A proline near the end of a helix marks this binding site, with greasy side chains beside it and charged ones around the rim. The target is a MarR family winged helix-turn-helix transcriptional regulator from Actinomycetes, possibly just one domain of it.

Target sequence: MATQSDAAAGAASSQDPPFLVTLPDSVKESYPFLLRKASQRITERAHEALVPFGLTLRHYGVLNLVGLEEGQIQRVVGARLGIDRTTVVGLADDLEDAGLLERRRGPDRRSFALYLTERGVAQLWQLRRLIDLVQEEFLAPLSEDEREELRGLLLRVL

Starting minibinder, 64 residues: MSREEEDERIFERALRLMERLAARHPDEEVPVAEFEGKLFTMRGGRLSPEEREELRRKFLRALR

Every structure and binding outcome here is a computational prediction, and none comes from an assay.

The proline is target Pro52, which meets the binder's first strand and both its helices. The first helix also lies along target Arg129, Leu130 and Leu133. All substitutions are in the binder, and each variant is made from the running best, initially the starting design.

## Variant 1

Q: Do Arg20 to Glu, Leu21 to His and Val32 to Ile help or harm predicted binding?

A: They harm it greatly, leaving no reliable placement. Arg20 forms a salt bridge with target Glu137, which glutamate would probably repel. Leu21 rests against target Arg129 and Leu130, where histidine is a more polar substitute. Val32 is peripheral.

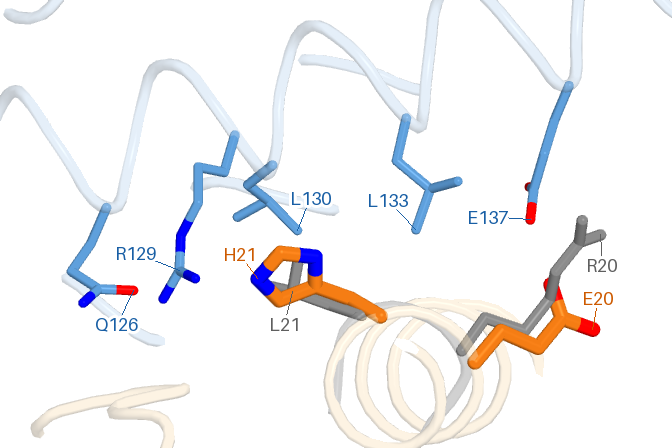
Leu21 to His and Arg20 to Glu, overlaid on the earlier complex near target Leu130 and Glu137, with old side chains gray, new ones orange and target residues blue. These views use one predicted model apiece and draw its polar contacts as dashes; only those that persist from model to model count as bonds in the text.

## Variant 2

Q: With Glu34 to Gln and Phe35 to Asp, is binding predicted to be better or worse?

A: Worse, and the binder's position becomes uncertain. Glutamine lacks the charge that pairs Glu34 with target Arg119, while aspartate replaces the ring covering target Pro52 with a charge. Either could matter.

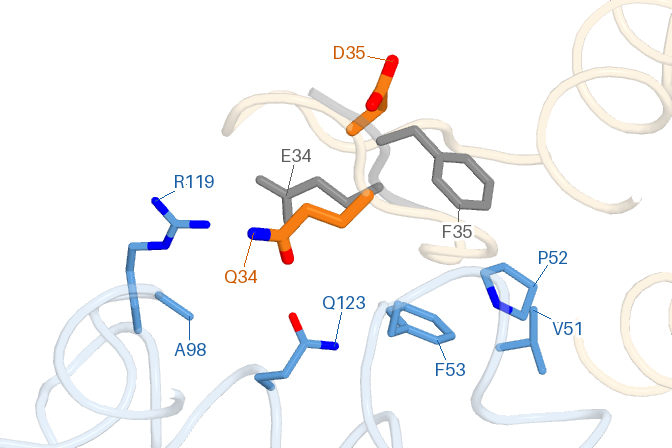
Glu34 to Gln and Phe35 to Asp near target Pro52 and Arg119.

## Variant 3

Q: Are Leu17 to Ile, Arg20 to Tyr, Arg24 to His and Glu28 to Tyr neutral for predicted binding?

A: No, they are very detrimental, and no dependable complex emerges. Arg20, Arg24 and Glu28 pair with target Glu137, Glu136 and Arg129 respectively, and all three lose their charge. Isoleucine may also fit less well where Leu17 nestles among target Ala49, Leu130, Leu133 and Val134.

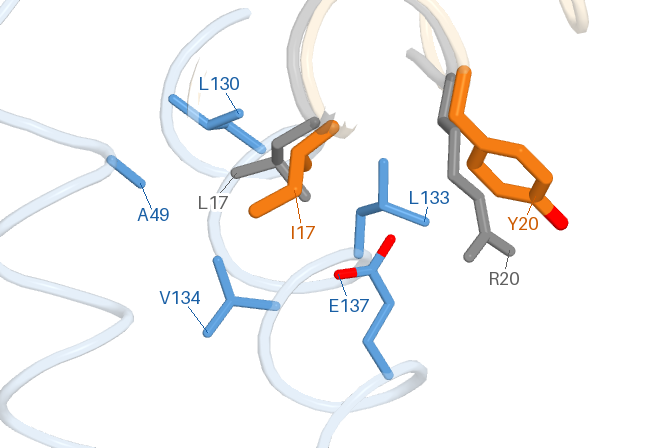
Leu17 to Ile and Arg20 to Tyr, overlaid on the earlier complex near target Leu133 and Glu137.

## Variant 4

Q: Do Arg13 to Glu, Leu21 to Tyr, Ala23 to Glu and Arg24 to Ala help or harm?

A: They harm predicted binding badly, and the docking is unresolved. The arginines that pair with target Glu48 and Glu136 are gone, and tyrosine may crowd Leu21's spot. Ala23 has no lasting contact to lose.

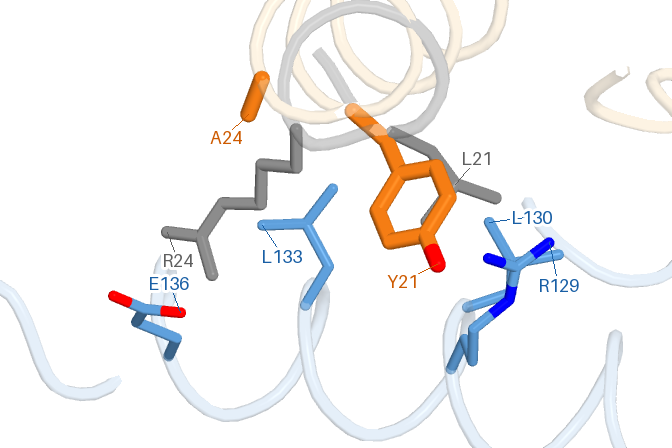
Leu21 to Tyr and Arg24 to Ala, overlaid on the earlier complex near target Leu130 and Glu136.

## Variant 5

Q: Would Arg13 to Glu, Leu21 to Ala, Ala33 to Ile and Phe59 to Leu bind better or worse?

A: Far worse, by prediction, with no trustworthy arrangement. Glu13 might suit target Arg45 but would face target Glu48. Shrinking Leu21 and Phe59 probably weakens packing at target Leu130 and Val51 respectively, while isoleucine adds bulk beside target Pro52.

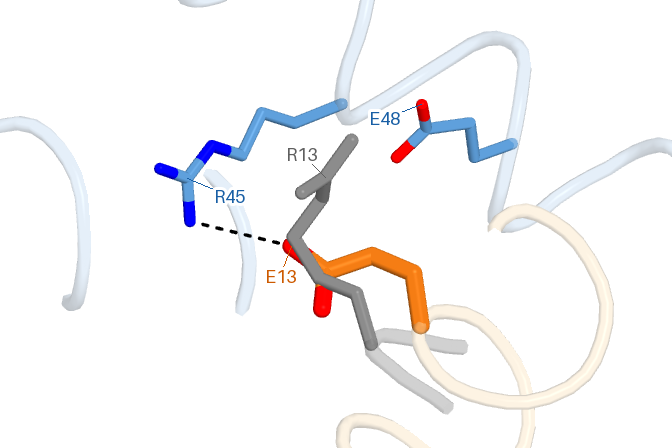
Arg13 to Glu near target Arg45 and Glu48.

## Variant 6

Q: Are Arg20 to Lys, Phe35 to Tyr and Leu63 to His neutral?

A: No, predicted binding suffers. Lys20 still pairs with target Glu137, Tyr35 still covers target Pro52, and His63 still meets target Val51. The contacts do not explain the loss, though two greasy side chains have become more polar.

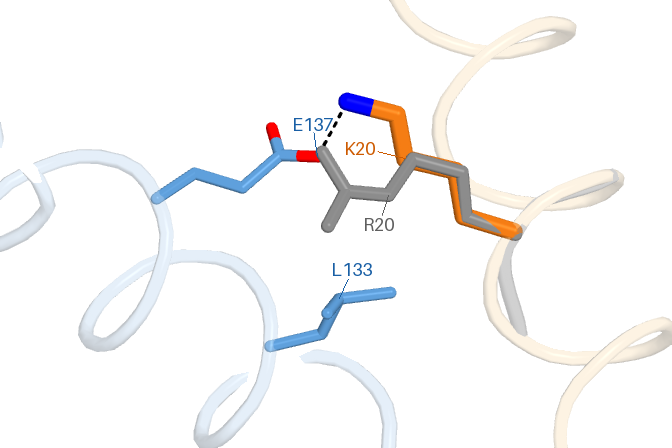
Arg20 to Lys near target Leu133 and Glu137.

## Variant 7

Q: Do Ile10 to Val, Arg24 to Glu, Pro31 to Lys and Leu63 to Ile help or harm?

A: They do great harm to predicted binding, and the binder cannot be placed with confidence. Glu24 would confront target Glu136, a likely penalty. The other substitutions reshape side chains that touch target Glu48, Gln126 and Val51.

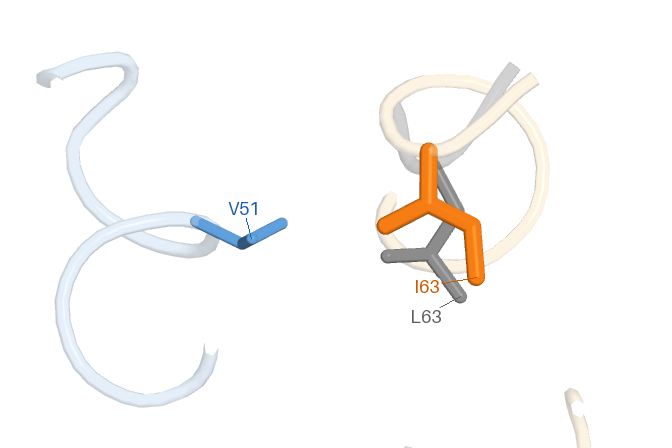
Leu63 to Ile, overlaid on the earlier complex beside target Val51.

## Variant 8

Q: Would Glu28 to Gln, Pro31 to Gln, Val32 to Glu and Phe35 to Glu bind better or worse?

A: Much worse in the prediction, which settles on no clear complex. Position 28 loses the charge facing target Arg129, and the proline against target Gln126 goes. Two acids also arrive near target Pro52, whose nonpolar ring cannot compensate them.

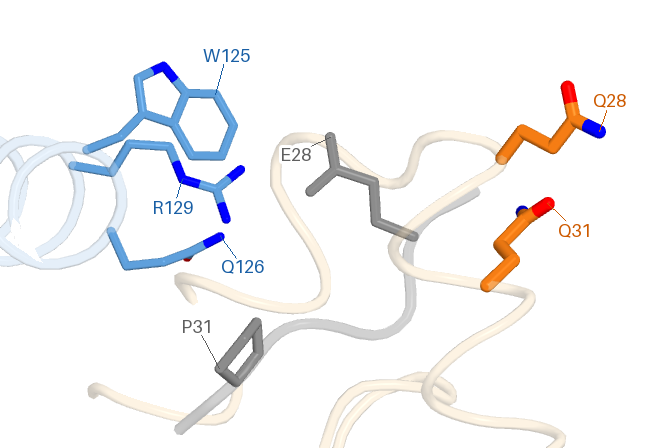
Pro31 to Gln and Glu28 to Gln, overlaid on the earlier complex near target Gln126 and Arg129.

## Variant 9

Q: Are Ile10 to Ala, Ala33 to Gly, Glu34 to Tyr and Ala62 to Arg neutral?

A: No, they benefit predicted binding, and this becomes the running best. Where Ala62 only grazes target Val51, arginine lies against target Val51 and Gly54 and hydrogen-bonds to the backbone of Val51 and Pro52. That plausibly helps, since helix ends expose carbonyl oxygens.

Tyr34 trades the salt bridge with target Arg119 for packing and keeps its backbone hydrogen bond to Pro52. Ala10 still touches target Glu48, while Gly33 only brushes Pro52. No one substitution can claim the gain.

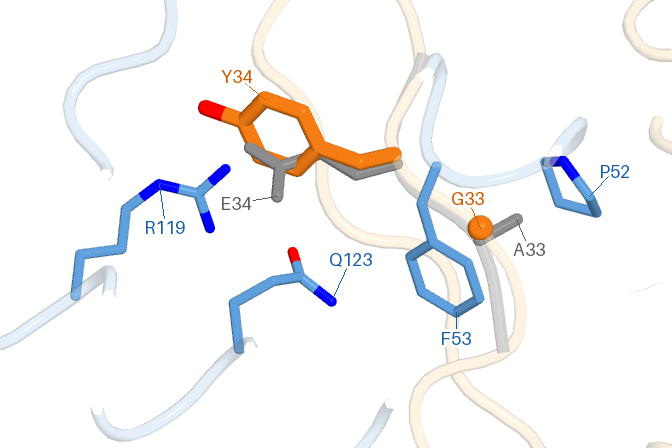
Glu34 to Tyr and Ala33 to Gly near target Pro52 and Arg119.

## Variant 10

Q: Do His25 to Pro and Val30 to Arg help or harm?

A: They severely harm predicted binding, leaving the placement in doubt. Proline cannot make His25's hydrogen bond to target Arg129 and may distort the loop. Val30 only skims target Gln126, but arginine there might repel Arg129.

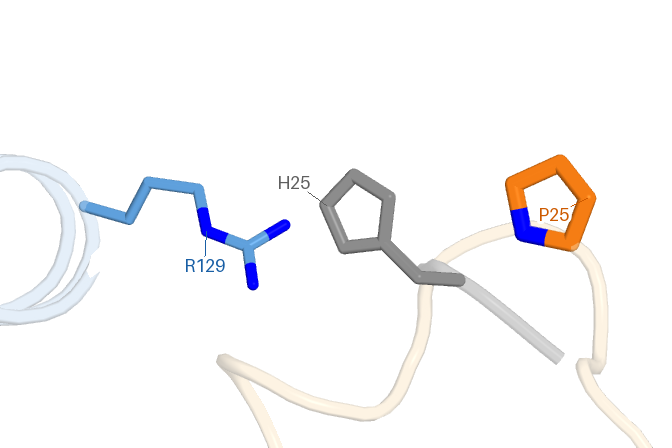
His25 to Pro, overlaid on the earlier complex beside target Arg129.

## Variant 11

Q: Would Tyr34 to Phe and Leu63 to Gln bind better or worse than the running best?

A: Far worse, as modelled, and the binder shifts. Phe34 keeps the backbone bond but leaves target Arg119 for Phe53 and Gln123. Gln63 lets go of target Val51, and Ala10 and Arg13 lose packing on target Glu48 and Arg45. Apparently modest substitutions can disturb distant contacts.

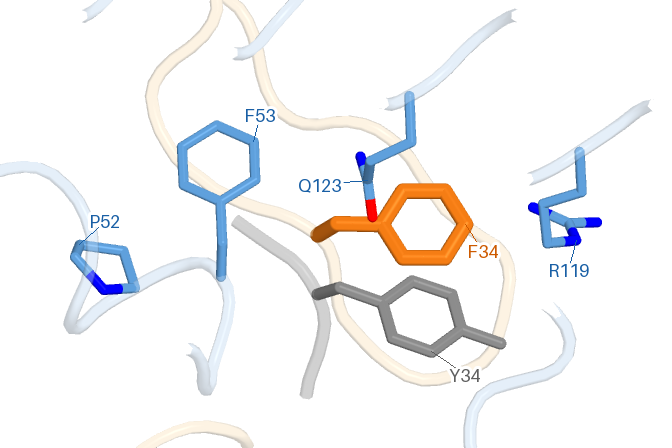
Tyr34 to Phe near target Phe53, Arg119 and Gln123.

## Variant 12

Q: Are Ala10 to Glu and Leu21 to Pro neutral?

A: No, they are predicted to be highly detrimental, with no credible docking. Glu10 would put an acid against target Glu48. Proline removes the leucine that meets target Leu130 and probably kinks the first helix.

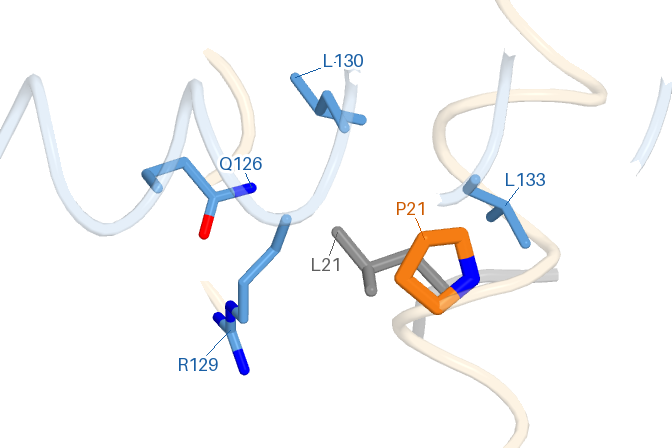
Leu21 to Pro, overlaid on the earlier complex near target Arg129 and Leu130.

## Variant 13

Q: Do His25 to Phe, Tyr34 to Asn and Phe40 to Tyr help or harm?

A: They help predicted binding, and all three are carried forward. Phe25 replaces a hydrogen bond to target Arg129 with packing, and aromatic rings often suit arginine. Asn34 gives up target Arg119 but retains the backbone bond to target Pro52, suggesting that the Arg119 contact is dispensable. Tyr40 stays off the interface, while binder Met18 gains target Leu130.

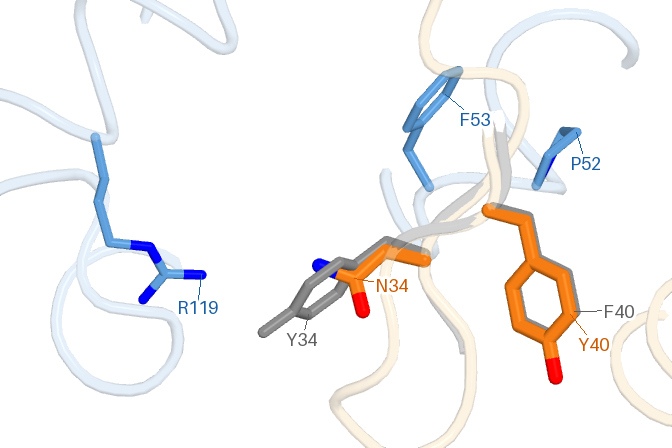
Tyr34 to Asn and Phe40 to Tyr, with target Pro52 and Arg119.

## Variant 14

Q: Would Leu21 to Val and Phe25 to Asp bind better or worse?

A: Far worse, the prediction says, although Asp25 forms a salt bridge with target Arg129. The shorter Val21 no longer reaches target Leu133. Binder Met18 loses target Leu130, Arg20 stops packing against target Glu137, and Arg24 loses its bridge to target Glu136. One new charge pair seems a poor exchange for a snug helix.

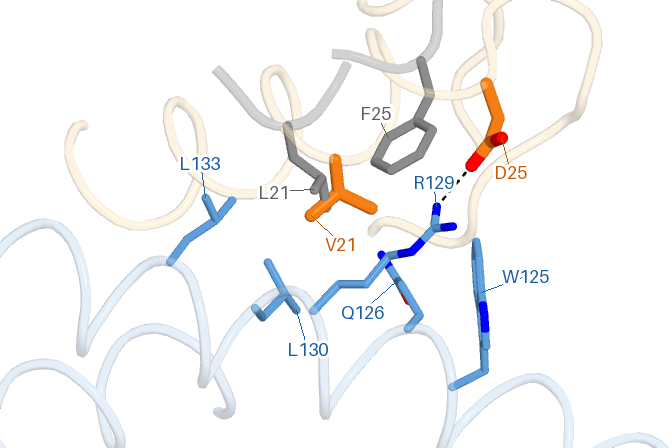
Leu21 to Val and Phe25 to Asp near target Arg129 and Leu133.

## Variant 15

Q: Are Glu28 to Asn and Arg62 to Val neutral?

A: No, predicted binding falls steeply. Asn28 loses the salt bridge to target Arg129, and binder Phe25 moves from that arginine to target Trp125. Val62 touches target Val51, but its side chain cannot hydrogen-bond to the target backbone. Two anchors go together, so their shares are unknown.

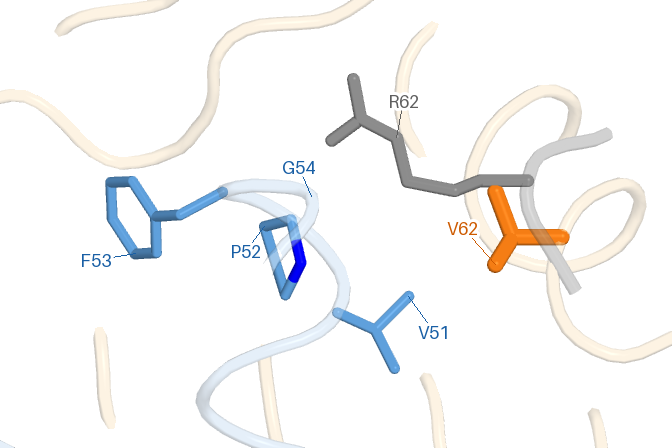
Arg62 to Val near target Val51, Pro52 and Gly54.

## Variant 16

Q: Do Phe35 to Met and Leu55 to Phe help or harm?

A: They help predicted binding and join the running best. Met35 keeps the contact with target Pro52, and Phe55 reaches that proline where leucine does not. The fuller nonpolar cover may outweigh binder Pro31's lost backbone hydrogen bond to target Gln126.

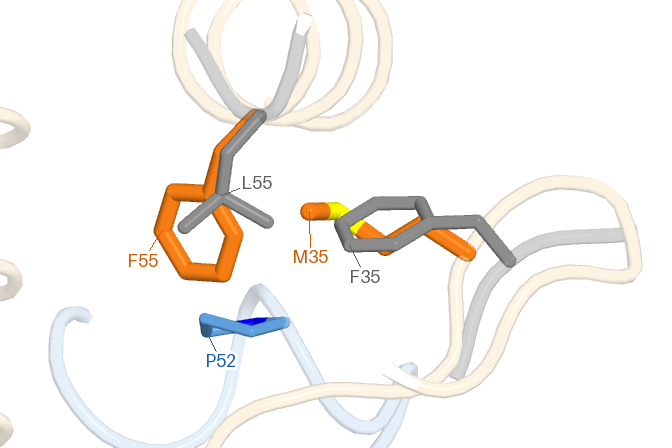
Phe35 to Met and Leu55 to Phe around target Pro52.

## Variant 17

Q: Would Ala14 to Arg and Gly33 to Phe bind better or worse?

A: Far worse in the model, which finds no secure placement. Ala14 lies just within reach of target Glu48, and Gly33 of target Pro52 and Phe53. Arginine could in principle pair with Glu48, but one or both large side chains may lack room.

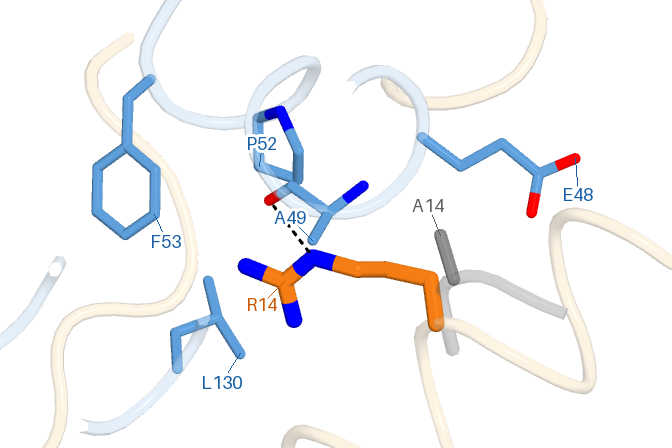
Ala14 to Arg near target Glu48 and Pro52.

## Variant 18

Q: Are Ala14 to Met, Arg20 to His and Phe25 to Asp neutral?

A: No, they weaken predicted binding. Met14 gains target Glu48 and Pro52, but binder Met18 loses target Ala49 and Pro52. His20 touches target Leu133 in place of the bridge to Glu137, and Asp25 holds no steady contact. The losses appear to outweigh the gains.

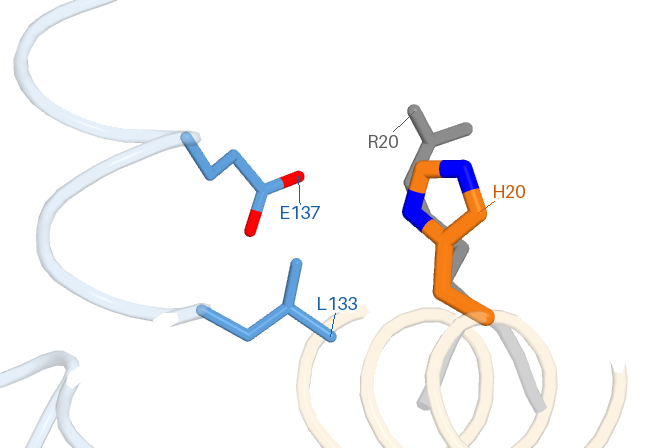
Arg20 to His near target Leu133 and Glu137.

## The resulting design

Variant 16 is the best overall, with a confidently modelled interface and far better predicted binding than the start. It combines the substitutions of variants 9, 13 and 16.

Final sequence: MSREEEDERAFERALRLMERLAARFPDEEVPVGNMEGKLYTMRGGRLSPEEREEFRRKFLRRLR

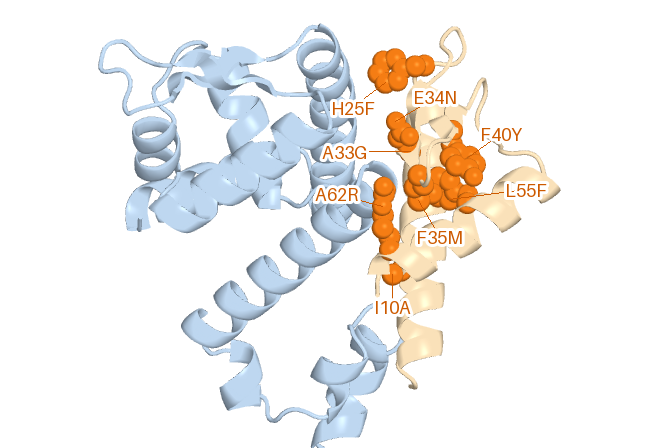
The whole final complex, with the target pale blue, the binder pale orange and side chains that differ from the start as orange spheres.

## What the target wants

Because substitutions come in groups, these preferences are inferences. The predictions favor nonpolar cover for target Pro52, supplied by binder Met18, Met35, Phe55 and Phe59. They also favor hydrogen bonds to the target backbone there, from the backbone of residue 34 and from Arg62.

Binder Leu17 and Leu21 suit the greasy patch at target Leu130 and Leu133, and every variant replacing either fares far worse in prediction. Around the rim, the models favor Arg13, Arg20 and Arg24 opposite target Glu48, Glu137 and Glu136, with Glu28 and an aromatic Phe25 against target Arg129.

The predictions argue against acids facing the target's glutamates or at binder positions 25 and 35, bulk at 14 and 33, polar replacements for Leu63, and proline at 21 or 25.